# Designing a minibinder against a nucleotidyltransferase substrate binding protein

The target was a nucleotidyltransferase substrate binding protein from Gammaproteobacteria, or possibly one domain of it.

Target sequence: MIDYSDFENSLKNLQRYHEAYKGGKHLADSNDLEELAQMGLIQSFEVCYETILKALRRHLTEDLGVTDPGNGAKLMFRTAGDNGLLSKNLDRWLNYVDARNTTSHDYSLEKLLYVLELIPKFIADAIELYQAVTGIEWES

The starting binder, 77 residues long: DDDDDIVDLFVFVVLNTDHREKIFKLIEKAVNVLSDGIIDKIIDQLIDKGGDDDDDDSEIIKEYIKTIRYLKKKKKK

The two are predicted to dock like this:
């Protein structure tokens, strides 16, 4: 049985930090604290993304019997899409792969803002993926 | 609550960002704007989660704690 707790916990963390940022709390009132909030959201996205890759690979190989889901993230998400795990959201998942690669190598303001705009969509898509791979309804 | 969210976020970023110079700059900025109560909670959590003497990561966390304490004292008029 696959342990999805890292996926679940990281997604809860990302959701929590996103709600705190959007809620107009102290994190959004100062340029200095806004940078903290942005760094935290980006890192929470990165952590959640990596737990998803790990869980998805195990689900594809162990539960669905896929012999070679691919070594690259894009190939793995295409395989997930072929197996009905992503609904109509494959293109968005491929964008999240590109976004994750951006946070590793190039941290310009423009790319930071682009990733921040993706986070609400990423959370919604990740919740759907969690339910697809676990069969468990998401509870916030 | 709001204060706990700020504390948790700061500690999360400090413990998970592998960029020492960037974290020191973040510490300077945060100490200038956060209340003493929030700063004290951050110190307590960093001690609890990262201030142990068991590896090199704990040594850098101790440096972060020392810097936070120094800057907290310096900002008082």
């Amino acid at each position: 049985m696959i342990d999805y707790s890292d996926f679940e916990n990281s997604l809860k963390n990302l959701q929590r930090y996103h709600e705190a940022y959007k809620g107009g709390k102290h994190l959004a009132d100062s340029n200095d604290l806004e940078e903290l909030a942005q760094m935290g959201l980006i890192q929470s996205f990165e952590v959640c993304y990596e737990t998803i890759l790990k869980a998805l690979r195990r689900h594809l190989t162990e539960d669905l019997g896929v012999t070679d889901p691919g070594n690259g993230a894009k190939l793995m998400f295409r395989t997930a899409g072929d197996n009905g795990l992503l609904s109509k959201n494959l293109d968005r998942w491929l964008n999240y792969v590109d976004a994750r690669n951006t946070t590793s190598h190039d941290y310009s303001l423009e790319k930071l803002l682009y990733v921040l705009e993706l986070i609400p969509k990423f959370i919604a898509d990740a919740i759907e993926l969690y339910q697809a791979v676990t069969g468990i309804e998401w509870e916030s | 609550d709001d204060d706990d969210d700020i504390v948790d976020l700061f500690v999360f970023v400090v413990l998970n960002t592998d960029h020492r110079e960037k974290i020191f700059k973040l510490i300077e900025k945060a100490v200038n704007v956060l209340s003493d109560g929030i700063i004290d909670k951050i110190i307590d959590q960093l001690i609890d989660k990262g201030g142990d003497d068991d590896d090199d990561d704990s040594e850098i966390i101790k440096e972060y704690i020392k810097t936070i304490r120094y800057l907290k004292k310096k900002k008082k008029k």

The target's site was largely helical, taking in residues from R16 to V47 together with T103 and S104, and it mixed nonpolar, polar and charged side chains. All structures and changes in binding described here were computed, with nothing measured in the laboratory. Each variant was built on the parent, the best design up to that point, and compared with it. The starting binder could not be placed on the target with confidence.

## F10L

F10L, in the binder's first helix, made the modelled interaction far stronger. The binder now had a credible position, with L10 resting against the target's L33 and L36. Leucine is smaller and more flexible than phenylalanine and may have fitted this aliphatic patch more easily, although there were no reliable earlier contacts to compare. This variant became the parent.

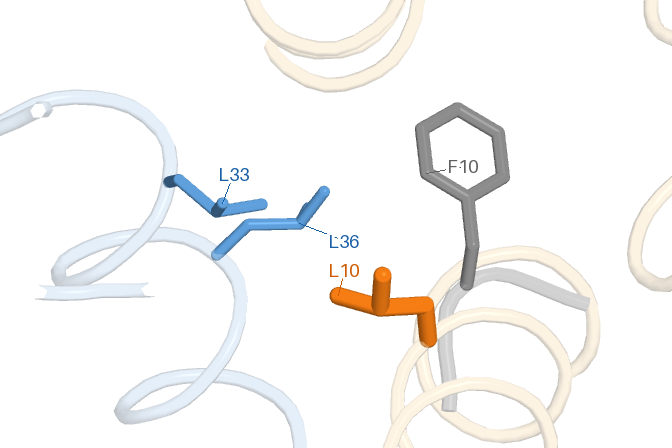
F10L beside target residues L33 and L36, with the old side chain in gray, the new one in orange and the target's residues in blue. The close-ups each come from a single predicted structure, whose polar contacts are dashed; the text counts only contacts that most of the models share.

## D18K

With D18K, in the loop after the first helix, the design ranked higher. The aspartate had made no lasting contact, whereas the lysine formed a salt bridge with the target's E46 and a hydrogen bond to the backbone of its T103. These gains apparently outweighed the nearby positive charge of target R100. The edit was kept.

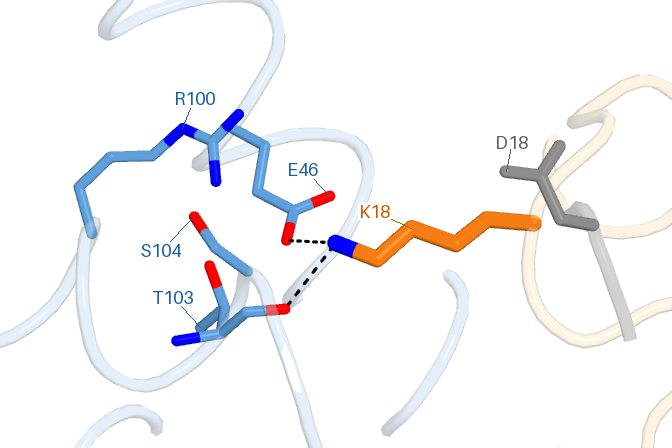
D18K with target residues E46, R100, T103 and S104.

## A30I

A30I, in the second helix, was expected to help. Alanine had touched only the target's L33, while isoleucine reached its D32 as well. The larger nonpolar side chain probably filled more of the space between the proteins, and it was carried forward.

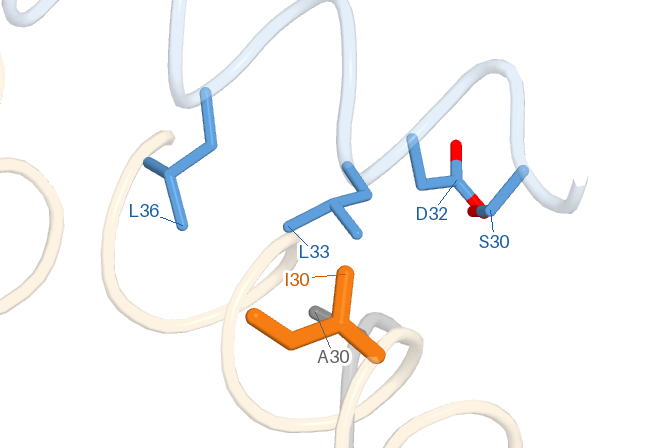
A30I with target residues S30, D32, L33 and L36.

## K29N and I30L

Together, K29N and I30L ranked far lower. Asparagine still lay against the target's D32, though without lysine's complementary charge, and leucine lost the contacts that isoleucine had made with target D32 and L33. Farther away, binder N16 let go of target Q43. Side-chain shape may have mattered at position 30, but either edit could have caused the decline, and both were dropped.

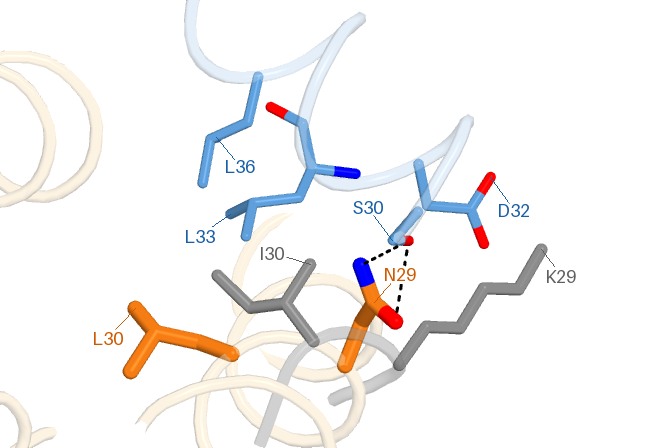
I30L and K29N with target residues S30, D32, L33 and L36.

## I23Y and I30H

The modelled interaction weakened with I23Y and I30H, both in the second helix. Tyrosine kept isoleucine's contact with the target's L36 but lost M39. Histidine still met target D32 and L33 and added a hydrogen bond to S30, while binder L10 slid from target L33 toward A37. The new polar contact seemingly did not make up for disturbed nonpolar packing, so the parent stood.

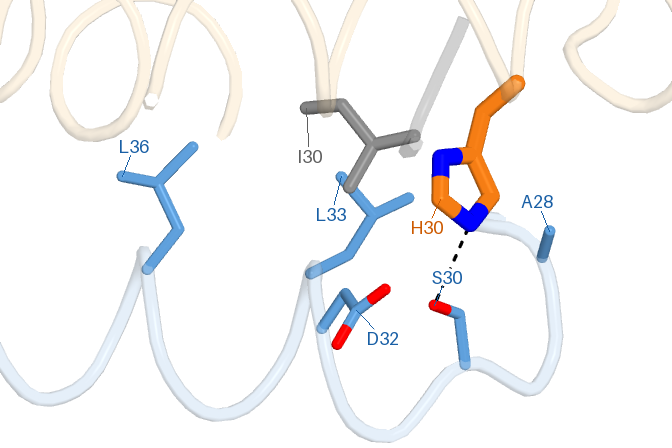
I30H with target residues A28, S30, D32, L33 and L36.

## D2E and K18S

D2E combined with K18S was expected to hurt. Near the binder's N terminus, glutamate only grazed the target, as aspartate had. Serine, short and uncharged, lost both the salt bridge to target E46 and the hydrogen bond to the T103 backbone. Given the earlier gain from D18K, this was the likelier cause. Neither edit was retained.

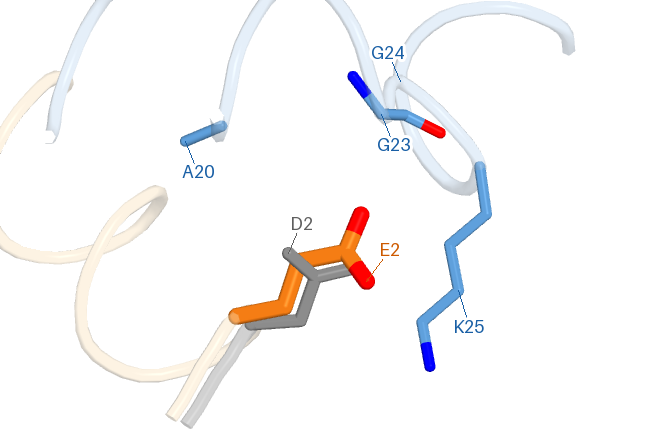
D2E with target residues A20, G23, G24 and K25.

## L9I

L9I, in the first helix, ranked far lower. Leucine had nestled against the target's Y17, A37 and G40, whereas isoleucine kept Y17 but traded the two small residues for L36. Binder D5 also lost its salt bridge to target R16. Isoleucine branches closer to the backbone, which probably suited the space over A37 and G40 poorly despite its similar hydrophobicity. Leucine stayed.

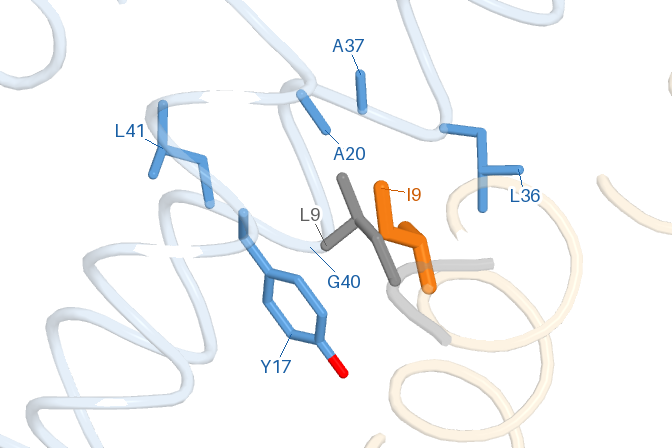
L9I with target residues Y17, A20, L36, A37, G40 and L41.

## D5K, L9H and K29R

D5K, L9H and K29R made the modelled interaction far weaker, and the binder could no longer be placed reliably. D5K put a positive charge where aspartate had paired with the target's R16, and L9H put a polar ring into the nonpolar space beside its Y17, A37 and G40. K29R preserved the charge next to target D32. The first two looked the more disruptive, but their effects could not be separated, and all were discarded.

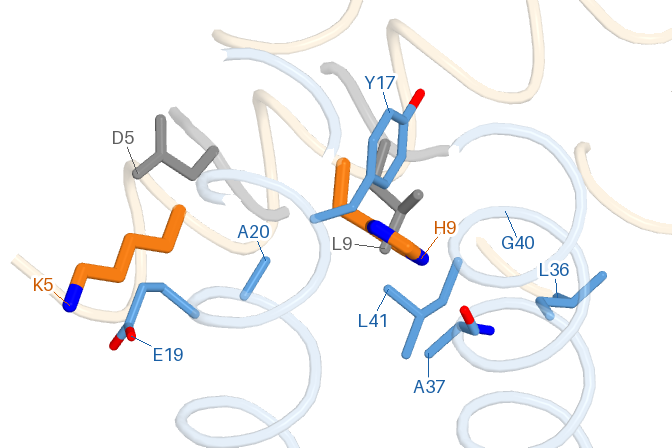
L9H and D5K with target residues Y17, E19, A20, L36, A37, G40 and L41.

## H19N and I27V

The pairing of H19N in the loop and I27V in the second helix was expected to hurt considerably. Histidine had leaned on the target's M39 and isoleucine on its L36, and neither smaller replacement held a contact. Binder N16 also lost target Q43. Shortening both side chains may have left this face too sparsely covered, and the parent was unchanged.

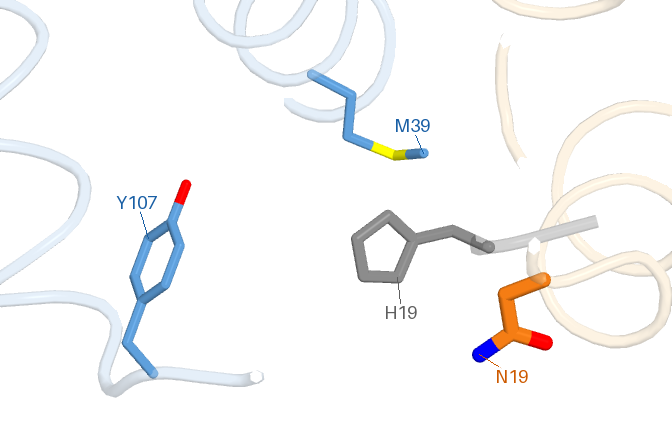
H19N with target residues M39 and Y107.

## D2P and N16H

D2P with N16H left the ranking about where it was. Position 2 remained at the fringe of the interface. In the loop, asparagine had packed against and hydrogen-bonded to the target's Q43, and histidine kept a link to it through a backbone hydrogen bond, which may explain the tolerance. The edits were not adopted.

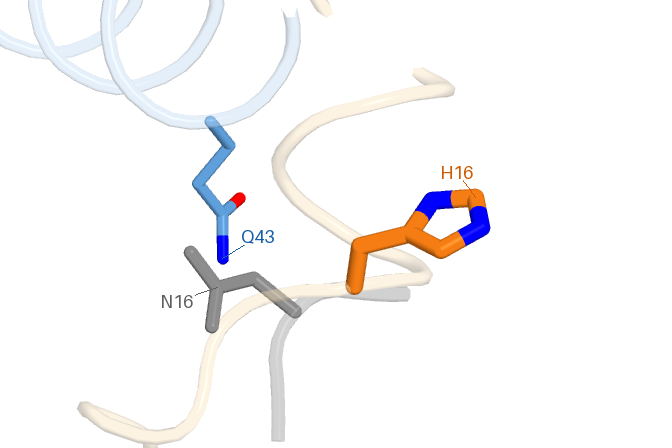
N16H with target residue Q43.

## F12N, I23L and K29M

The variant carrying F12N, I23L and K29M ranked far lower and had no dependable placement. In the first helix, F12 had spread across the target's Y17, Q43 and S44, a surface that a small polar asparagine could hardly cover. The other edits reshaped the side chain against target L36 and M39 and removed the charge beside D32. Loss of the ring was a plausible but unproven cause, and none of the edits survived.

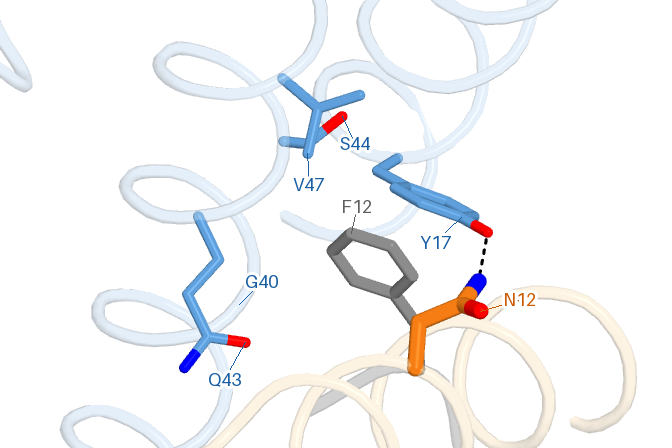
F12N with target residues Y17, G40, Q43, S44 and V47.

## V33I

V33I, in the second helix, made no appreciable difference to the modelled interaction. Both side chains touched the target's S30 in a loop, and the extra carbon found no new partner. The parent kept its valine.

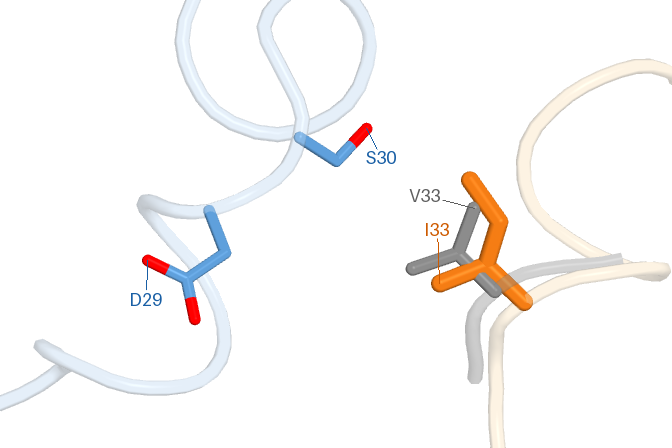
V33I with target residues D29 and S30.

## L10F, F12I and H19R

Combining L10F, F12I and H19R weakened the modelled interaction sharply. The binder shifted, and the restored F10 only brushed the target's L33. I12 met target Y17 and A20 but lost Q43 and S44, while R19 failed to replace histidine's contact with M39. This agreed with the earlier preference for L10, though all three edits may have contributed. The variant was set aside.

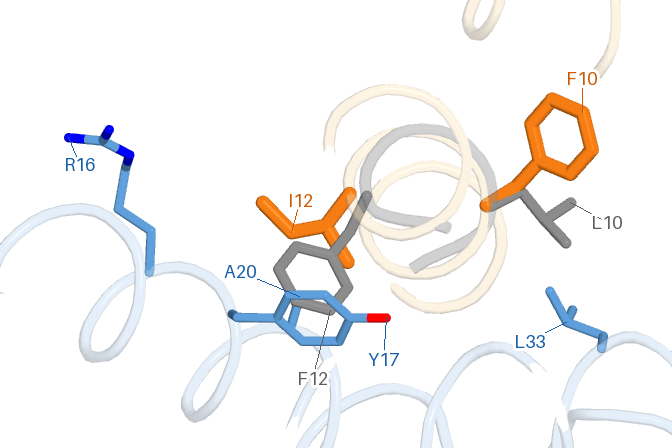
F12I and L10F with target residues R16, Y17, A20 and L33, the old binder being laid onto the new pose.

## D8S and V13A

D8S and V13A, both in the first helix, were together expected to help. Serine exchanged aspartate's salt bridge with the target's R16 for a hydrogen bond and also touched Y17. Valine had contacted target L36, M39 and G40, of which alanine kept only L36. Meanwhile binder L9 gained target Y21 and binder L10 gained A37, although binder I23 and I27 lost target L36. The smaller side chains may have let the first helix settle more snugly. Neither edit could be credited alone, and both entered the parent.

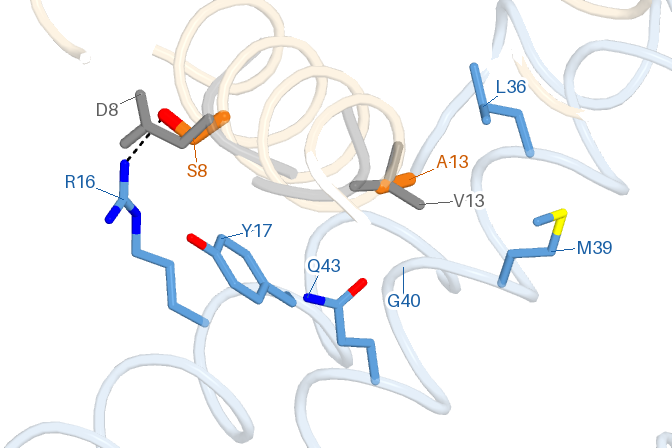
V13A and D8S with target residues R16, Y17, L36, M39, G40 and Q43.

## T17A and D53N

The design ranked much the same with T17A and D53N. Both positions lay in binder loops and had no persistent contact with the target before or after, consistent with the neutral result. The pair was not taken forward.

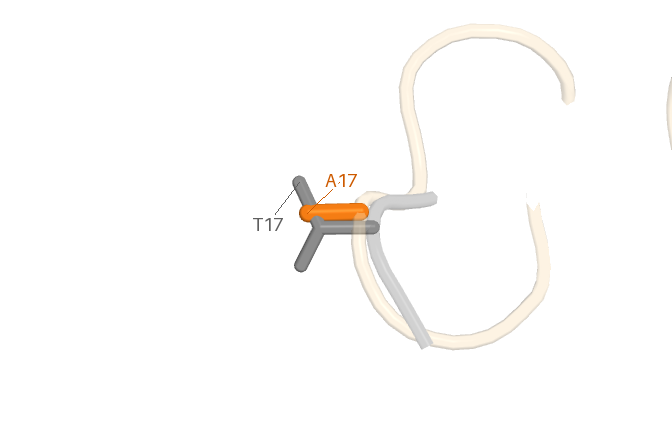
T17A, with no target residue close enough to be drawn.

## D5E

D5E was expected neither to help nor to hurt. The longer glutamate preserved the salt bridge to the target's R16, though not aspartate's packing against it, and binder S8 moved its hydrogen bond from target R16 to Y17. Charge seemed to matter more here than length. Aspartate remained.

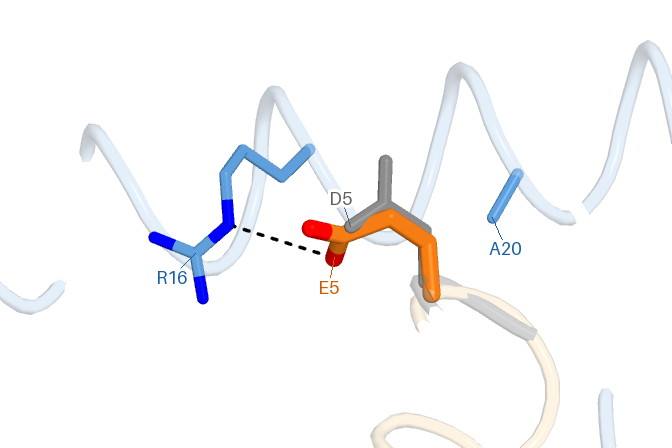
D5E with target residues R16 and A20.

## T17A, K22R and N32P

With T17A, K22R and N32P, the modelled interaction grew stronger. In the second helix, arginine kept lysine's salt bridge to the target's E35 but gave up its packing on E35 and M39. Binder positions 17 and 32 stayed clear of the target. Elsewhere, binder I6 gained target G24 and binder I38 gained target L27. Proline might have adjusted the helix, but contacts at the edited positions did not explain the gain. All three edits were kept.

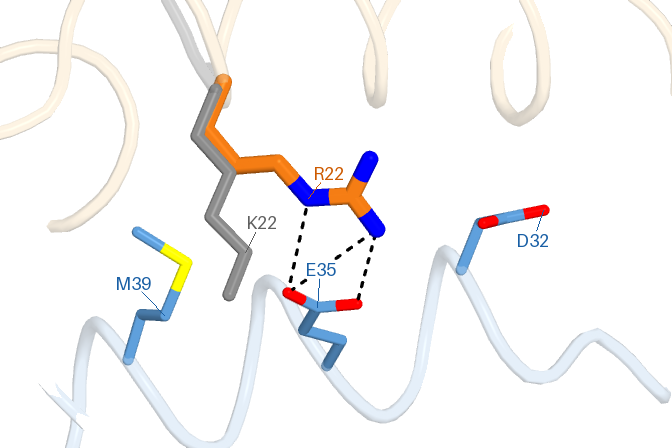
K22R with target residues D32, E35 and M39.

## D2P and K49Y

D2P and K49Y produced essentially no change in rank. Neither position, one at the start of the first helix and the other in the third, engaged the target with either side chain. The parent was retained.

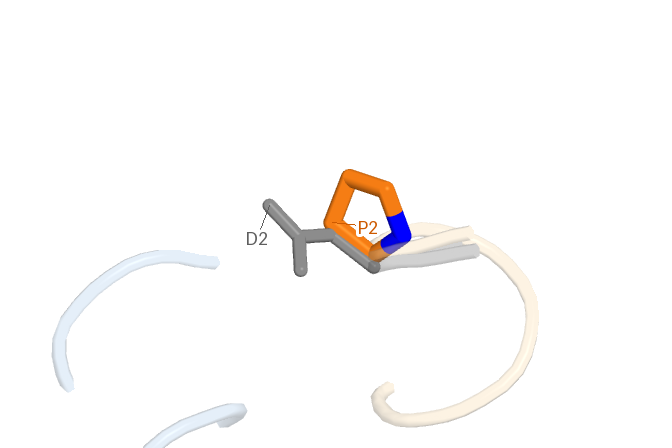
D2P, with no target residue close enough to be drawn.

## A13G

A13G was expected to hurt. Alanine had packed against the target's L36, whereas glycine only skimmed L36, M39 and G40. Binder I6, I30 and I38 also lost contacts, and gains at binder L9, F12 and K18 did not compensate. Removing the methyl group probably cost both packing and helix stability, so alanine stayed.

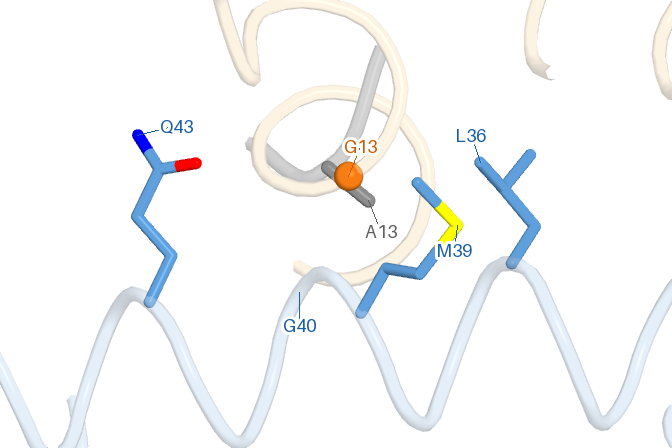
A13G with target residues L36, M39, G40 and Q43.

## The resulting design

The best design carried D8S, F10L, V13A, T17A, D18K, K22R, A30I and N32P. It ranked far higher than the start, and its interface was predicted with confidence.

Final sequence: DDDDDIVSLLVFAVLNAKHRERIFKLIEKIVPVLSDGIIDKIIDQLIDKGGDDDDDDSEIIKEYIKTIRYLKKKKKK

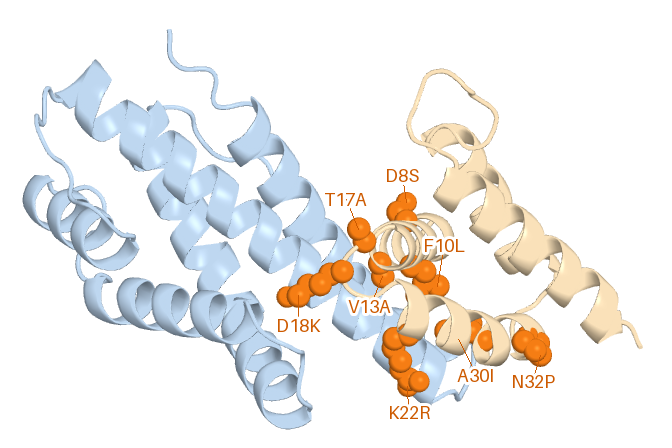
The whole final complex, with the target in pale blue, the binder in pale orange and side chains that differ from the start as orange spheres.

## What this target wants from a binder

The predictions favored a closely fitted nonpolar face on the binder's first helix. Leucine suited position 9, against the target's Y17, Y21, A37 and G40, and position 10, against its L33, L36 and A37. The aromatic F12 covered target Y17, G40, Q43 and S44, though it was only ever replaced alongside other edits. Position 13 did best with a small side chain, alanine, beside target L36. From the second helix, I30 joined L26 around target D32 and L36, while binder I23 and the loop's H19 covered target M39.

Around this core, the predictions favored an acidic residue at binder position 5 for target R16, a basic one at 22 for target E35, and a hydrogen-bonding residue at 16 for target Q43. Lysine was preferred at 18, where its bond to the target's T103 backbone persisted in the final model although the E46 salt bridge did not.

The clearest things to avoid were isoleucine at binder position 9, phenylalanine at 10 and glycine at 13. Combined edits also cautioned against reversing the charge at 5, shortening 18, 19 or 27, and replacing F12 or I30. On this surface, even side chains of similar chemistry could differ greatly in predicted binding when their shapes differed.